A methionine with no residue before it, the very start of the chain, lay at the edge of this binding site, near a helix bearing exposed hydrophobic side chains. The target was an OmpR/PhoB-type domain-containing protein from Alphaproteobacteria, and the binder was a nanobody, numbered here sequentially along its chain. Every structure and outcome was computed, and no binding was measured.

Target sequence: MILDPDRHLCKWKEQVVKLTVTEFLMIKALILRPGHVKSRDQLMDAAYGESVFLDDRTIDSHIKRLRRKFRVIDPDFDQIETLYGIGYRYGND

Starting nanobody: QVQLVESGGGLVQAGGSLRLSCAASGFTGPITLMAWYRQAPGKEREWVAAILIAFGETKYADSVKGRFTISRDNAKNTVYLQMNSLKPEDTAVYYCYVLSDGNYWGQGTQVTVSA

Backbone model:
Amino acid sequence: MILDPDRHLCKWKEQVVKLTVTEFLMIKALILRPGHVKSRDQLMDAAYGESVFLDDRTIDSHIKRLRRKFRVIDPDFDQIETLYGIGYRYGND
Amino acid sequence: QVQLVESGGGLVQAGGSLRLSCAASGFTGPITLMAWYRQAPGKEREWVAAILIAFGETKYADSVKGRFTISRDNAKNTVYLQMNSLKPEDTAVYYCYVLSDGNYWGQGTQVTVSA
Repeated sequence: MILDPDRHLCKWKEQVVKLTVTEFLMIKALILRPGHVKSRDQLMDAAYGESVFLDDRTIDSHIKRLRRKFRVIDPDFDQIETLYGIGYRYGND
Repeated sequence: QVQLVESGGGLVQAGGSLRLSCAASGFTGPITLMAWYRQAPGKEREWVAAILIAFGETKYADSVKGRFTISRDNAKNTVYLQMNSLKPEDTAVYYCYVLSDGNYWGQGTQVTVSA
């Protein structure tokens, strides 16, 4: 995965994935420690900042949309893993 | 052909220092992140430190904060891990990791810290 903040650019398999600002920040938080679990609260803080409180289901909706966007390019995209009751992680292979 | 070559491992006494290097070659596009992982015998591989290239950010595992420093030479696509105040618990095979168009792993370099 290519992620460039100066261009607000995400690429998967050499194709552009159009991300919102929120989605871009969530991907950044996930890739920062590949293989480490981020809780919904940690992802919320990364995407919205510490002073914003939202329903945890908002994070799940963003993950669903992220997966869908990547799967348009690559139907086998599996790099975002759900750990039920804990959170999400990037790159578990 | 993408290649990651680690070097700088070895045997050192507790309290000593080592500097690991990872030379990345064969990448045709930008590198998003470079990181170090380690795996001790009988344990799961654990994340140690990372540098998020385009963001200019570094992060460390709590167990190494203040002792280890990750840095890079962008001109050479080389990442370094300066390991100071080494402890026997730091004994592991250290792996270089690169996130770019895919996930890339080095072969590992052994670090052994004697009591």

Each round made substitutions in the parent, the best nanobody up to that point, and was judged against it.

## Round 1: T32V/L52F

T32 in CDR1 hydrogen-bonded to the backbone of target M1 and L3, while L52 in CDR2 lay against target K28 and L32. The double substitution ranked far lower, with no reliable pose. Lost hydrogen bonds or crowding by the phenyl ring could have been responsible.

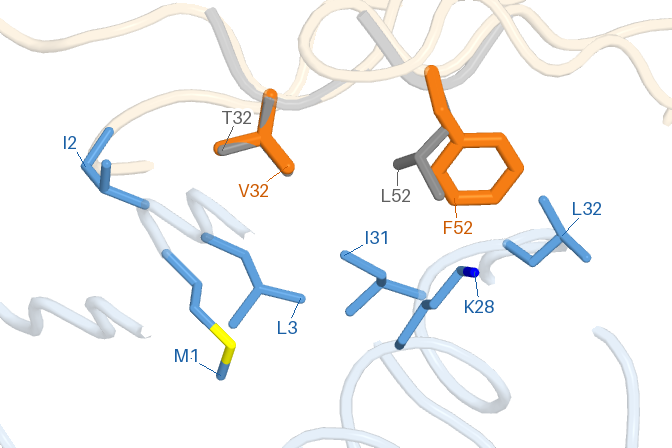
T32V/L52F overlaid on the parent's pose near target M1, L3, K28 and L32, with old side chains gray, new ones orange and target residues blue. Dashes in these pictures mark polar contacts in a single prediction; a bond that most other predictions lack is treated as absent in the text.

## Round 2: Y97H/D101S

In CDR3, Y97 rested on target P34, and D101 grazed target M1 and I2. The ranking was essentially unchanged, and the parent was kept. H97 still met the proline, suggesting that a smaller ring could serve. Binder N103 exchanged its hydrogen bond to target Q79 for one to the G91 backbone.

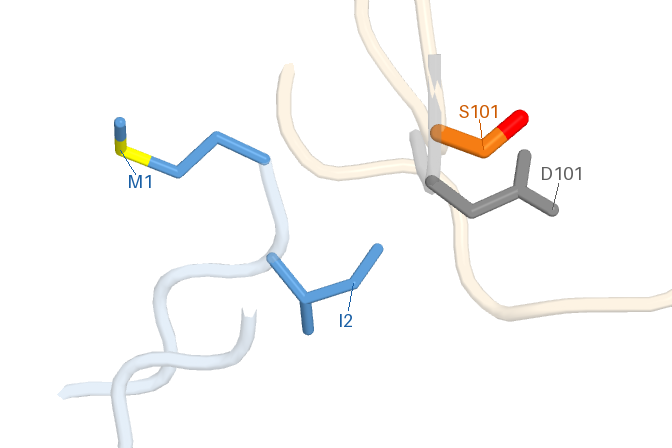
D101S beside target M1 and I2.

## Round 3: F55R

F55 in CDR2 contacted target L3, P5, F24 and K28. With arginine, the design underperformed badly in silico and could not be placed with confidence. A positive charge probably suited neither this largely nonpolar patch nor its lysine.

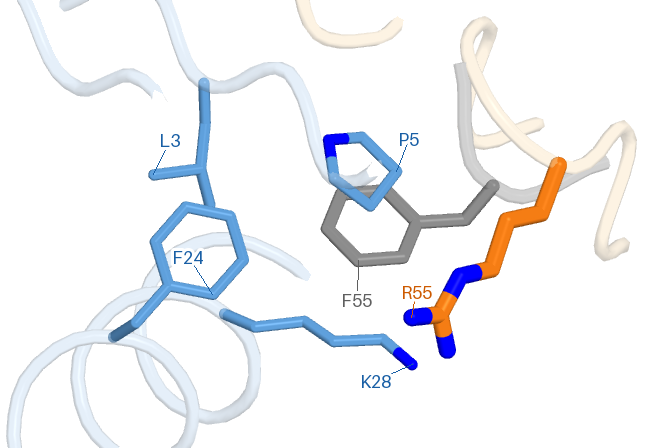
F55R overlaid on the parent's pose, among target L3, P5, F24 and K28.

## Round 4: L52Q

Glutamine replaced the leucine lying against target K28 and L32. The modelled interface deteriorated sharply, leaving no dependable pose. A polar amide was presumably a poor substitute for leucine's hydrophobic packing on the helix.

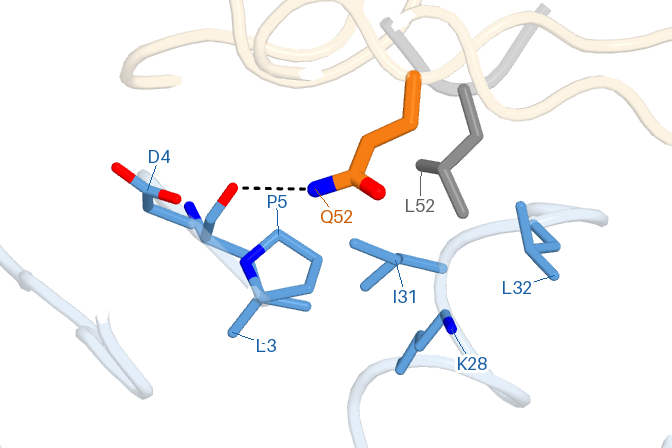
L52Q near target K28, I31 and L32.

## Round 5: G29F/T32V

G29 in CDR1 had no consistent target contact, and T32 hydrogen-bonded to the backbone of target M1 and L3. This pair outperformed the parent in silico and replaced it. F29 reached target K13 and E14, while V32 lay against M1. Binder Y97 and N103 also gained contacts with target N92. Added nonpolar packing may have outweighed the threonine's lost hydrogen bonds, though neither substitution could be credited alone. Valine's acceptance here cast suspicion on L52F in round 1.

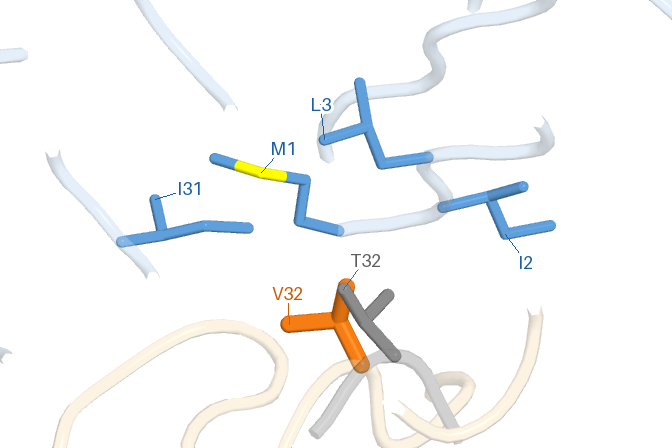
T32V beside target M1, I2, L3 and I31.

## Round 6: A54V/Y97S

A54 in CDR2 only brushed target L3, D4 and P5, whereas Y97 now lay on target P34 and N92. The variant was expected to be a much weaker binder, and its placement was uncertain. Serine removed the ring that histidine had preserved, but valine might equally have crowded CDR2.

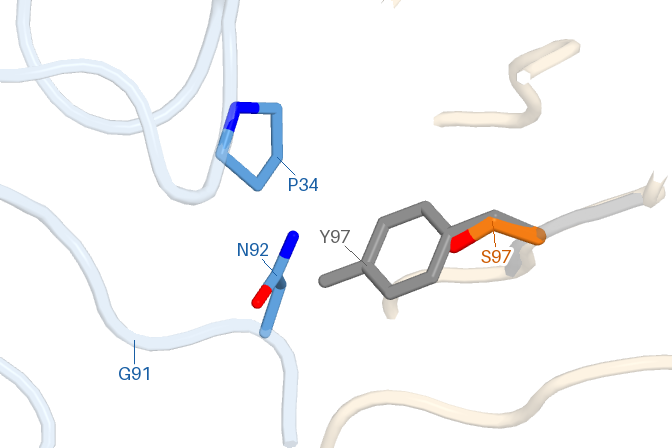
Y97S overlaid on the parent's pose, near target P34, G91 and N92.

## Round 7: S100M

S100 in CDR3 formed a backbone-to-backbone hydrogen bond with target M1. Methionine ranked lower. The bond survived, as it needed no particular side chain, but binder F29 lost contact with target K13. The longer side chain may have disturbed the neighbouring loop.

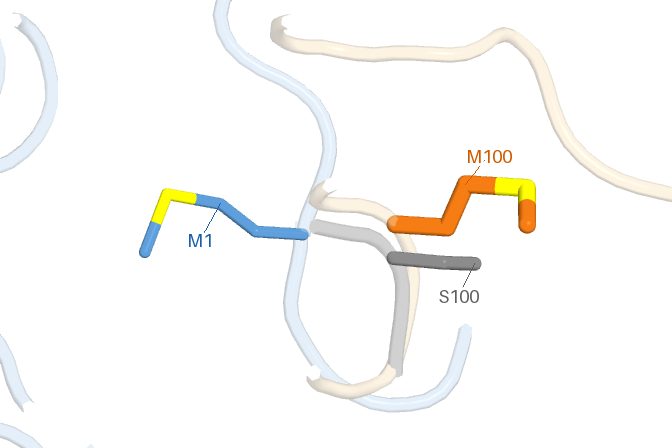
S100M beside target M1.

## Round 8: K59L

K59 in CDR2 leaned on target L32. Leucine in its place underperformed by a wide margin in silico. It still touched the same target residue, so the contacts did not explain the decline.

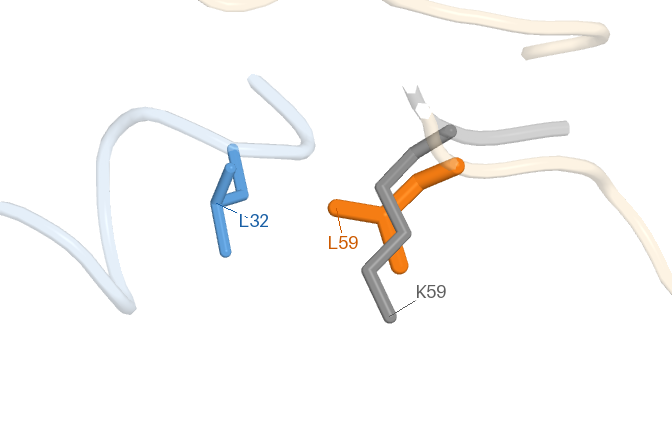
K59L beside target L32.

## Round 9: L99I

L99 in CDR3 sat against target I31 and Y90. The modelled interface improved with isoleucine, and this design became the parent. I99 contacted target P34 and Y90. Binder P30 gained a backbone hydrogen bond with target M1, and binder D101 reached target K13. Branching nearer the backbone perhaps seated the loops better while preserving hydrophobic character.

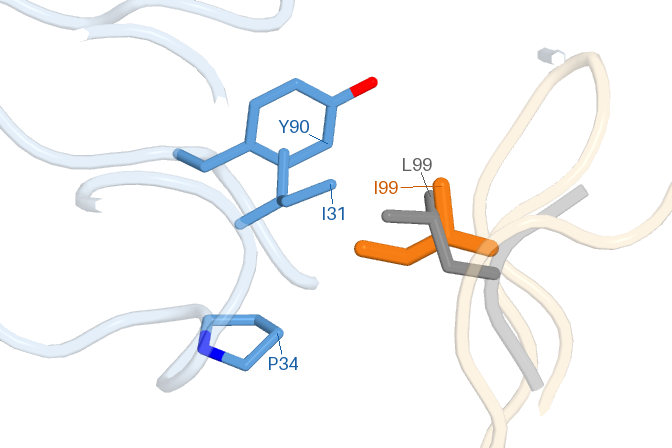
L99I among target I31, P34 and Y90.

## Round 10: F29G/L52I

F29 covered target K13 and E14, and L52 now touched target K28, I31 and L32. The variant ranked far below the parent and lacked a credible pose. Glycine removed the ring's packing, while isoleucine may have fitted the helix poorly; the two effects were inseparable.

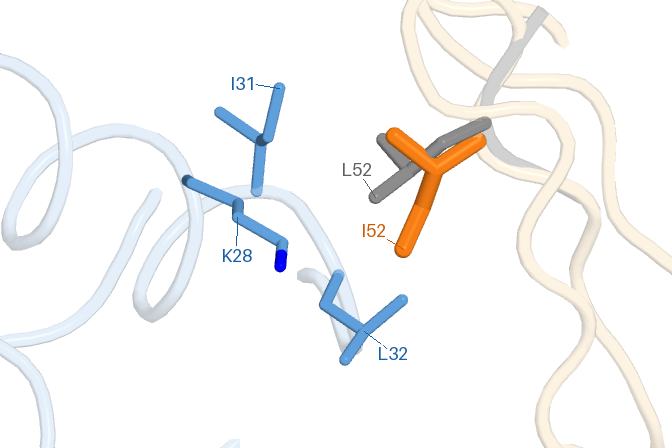
L52I overlaid on the parent's pose, near target K28, I31 and L32.

## Round 11: V32Y

Binder V32 nestled against target M1 and I31. Tyrosine there caused the modelled interface to deteriorate markedly. Its ring met target W12 instead, binder P30 lost its contacts with target M1 and I2, and binder K59 approached the like-charged target K38. The ring was probably too large for valine's space and shifted the nanobody.

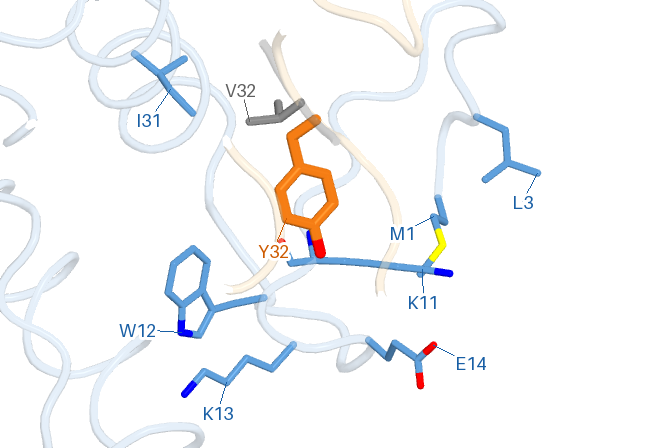
V32Y near target M1, L3, W12 and I31.

## Round 12: F29P/N103Q

F29 lay on target K13 and E14. N103 in CDR3 hydrogen-bonded to target Q79 and the G91 backbone, and touched N92. A much weaker binder was expected from this pair, for which no convincing pose emerged. Proline could have constrained CDR1 while removing the aromatic contact, or glutamine's extra carbon could have misplaced the amide.

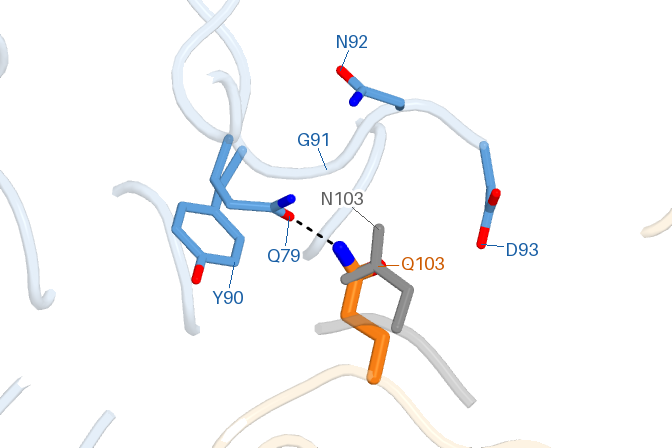
N103Q near target Q79, G91 and N92.

## Round 13: F55M/Y97W

F55 occupied the patch formed by target L3, P5, F24 and K28, and Y97 rested on target P34 and N92. Together the substitutions ranked far lower, without a trustworthy pose. Flexible methionine may have filled the patch less well than a flat ring, or tryptophan may have been too bulky.

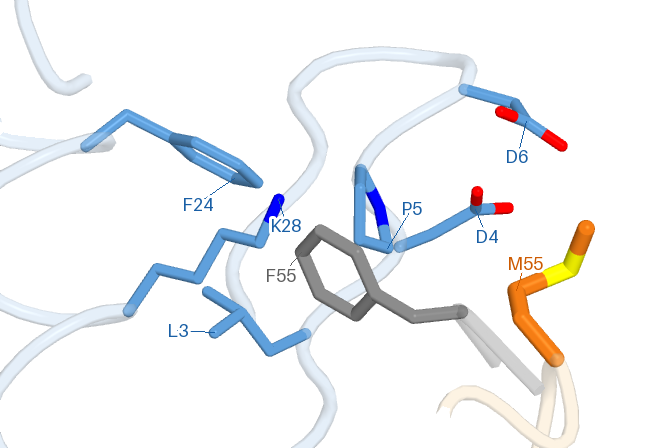
F55M among target L3, P5, F24 and K28.

## Round 14: D101Q/N103S

D101 touched target K13, while N103 engaged target Q79, G91 and N92. In silico, the variant underperformed severely and found no secure placement. Glutamine removed a negative charge beside the lysine, and serine was possibly too short to maintain the asparagine's hydrogen bonds. Either could have mattered.

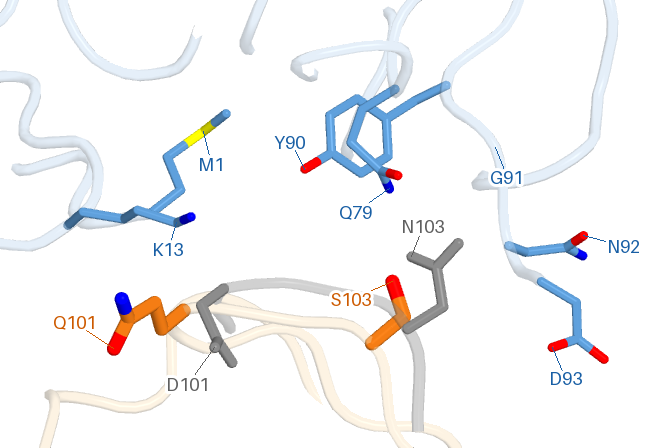
D101Q/N103S near target K13, Q79, G91 and N92.

## Round 15: L33I

Binder L33 in CDR1 contacted target L32 and P34. Despite the identical composition of the two side chains, the isoleucine variant ranked far lower and had no reliable pose. Shape therefore seemed decisive, with the exchange accepted at binder position 99 fitting poorly here.

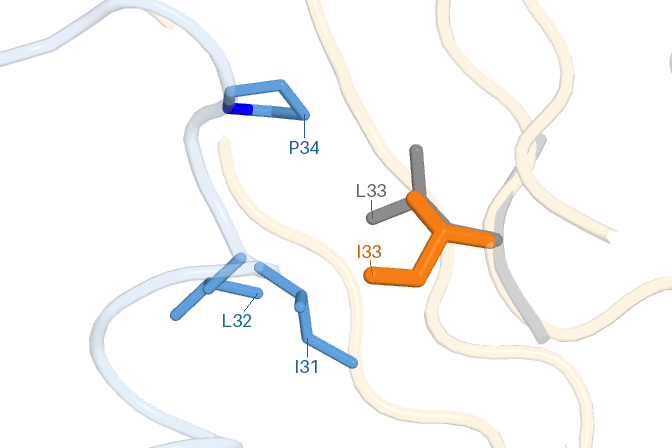
L33I overlaid on the parent's pose, near target I31, L32 and P34.

## Round 16: A54S

A54 made only glancing contact with target L3, D4 and P5. The serine variant was expected to be a stronger binder and was retained. S54 settled against target D4. A small polar group plausibly suited the aspartate's surroundings, although no hydrogen bond was identified.

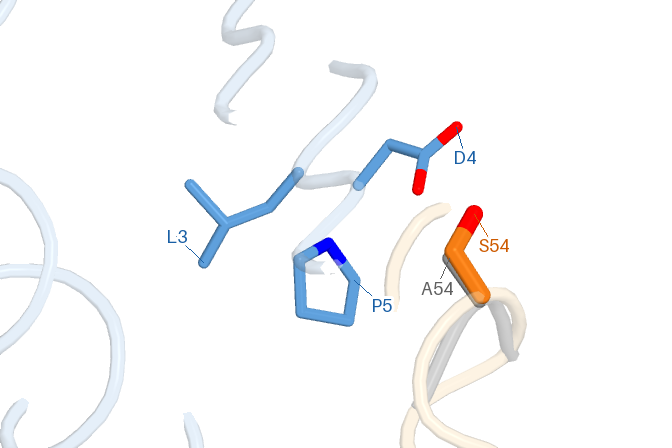
A54S beside target L3, D4 and P5.

## The resulting design

The best design overall carried G29F/T32V/A54S/L99I. It ranked far higher than the starting nanobody, and its interface was predicted with confidence.

Final nanobody: QVQLVESGGGLVQAGGSLRLSCAASGFTFPIVLMAWYRQAPGKEREWVAAILISFGETKYADSVKGRFTISRDNAKNTVYLQMNSLKPEDTAVYYCYVISDGNYWGQGTQVTVSA

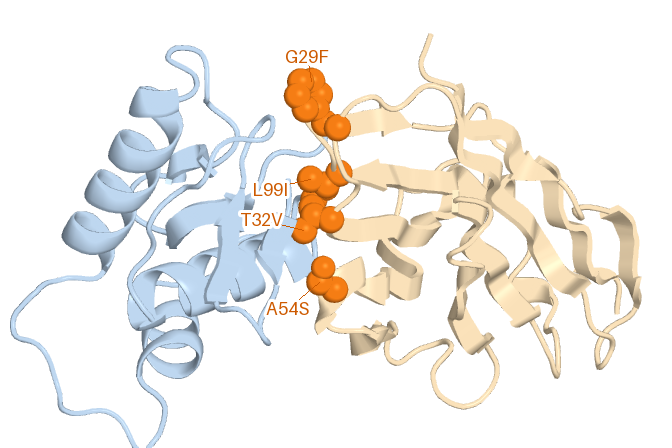
The final complex, with the target pale blue, the nanobody pale orange and side chains differing from the start as orange spheres.

## What the target asked of a binder

The predictions favored a closely fitted hydrophobic core. Binder F55 covered target L3, P5, F24 and K28, with binder E57 forming a salt bridge to that lysine. Leucines at binder positions 33 and 52 met target L32 and its neighbours, isoleucine at 99 met target I31, P34 and Y90, and compact valine at 32 met target M1, L3 and I31.

Around this core, the predictions favored small serines at binder positions 54 and 100, lysine at 59, and backbone hydrogen bonds from binder P30 and S100 to target M1. Support was less direct for phenylalanine at binder position 29, a medium-sized ring at 97, aspartate at 101 and a hydrogen-bonding asparagine at 103, because these changed only in pairs.

The clearest things to avoid were a positive charge at binder position 55, a polar amide at 52, bulk at 32 or 100, and leucine at 59. Even leucine and isoleucine were not interchangeable in the models, which preferred the first at 33 and the second at 99.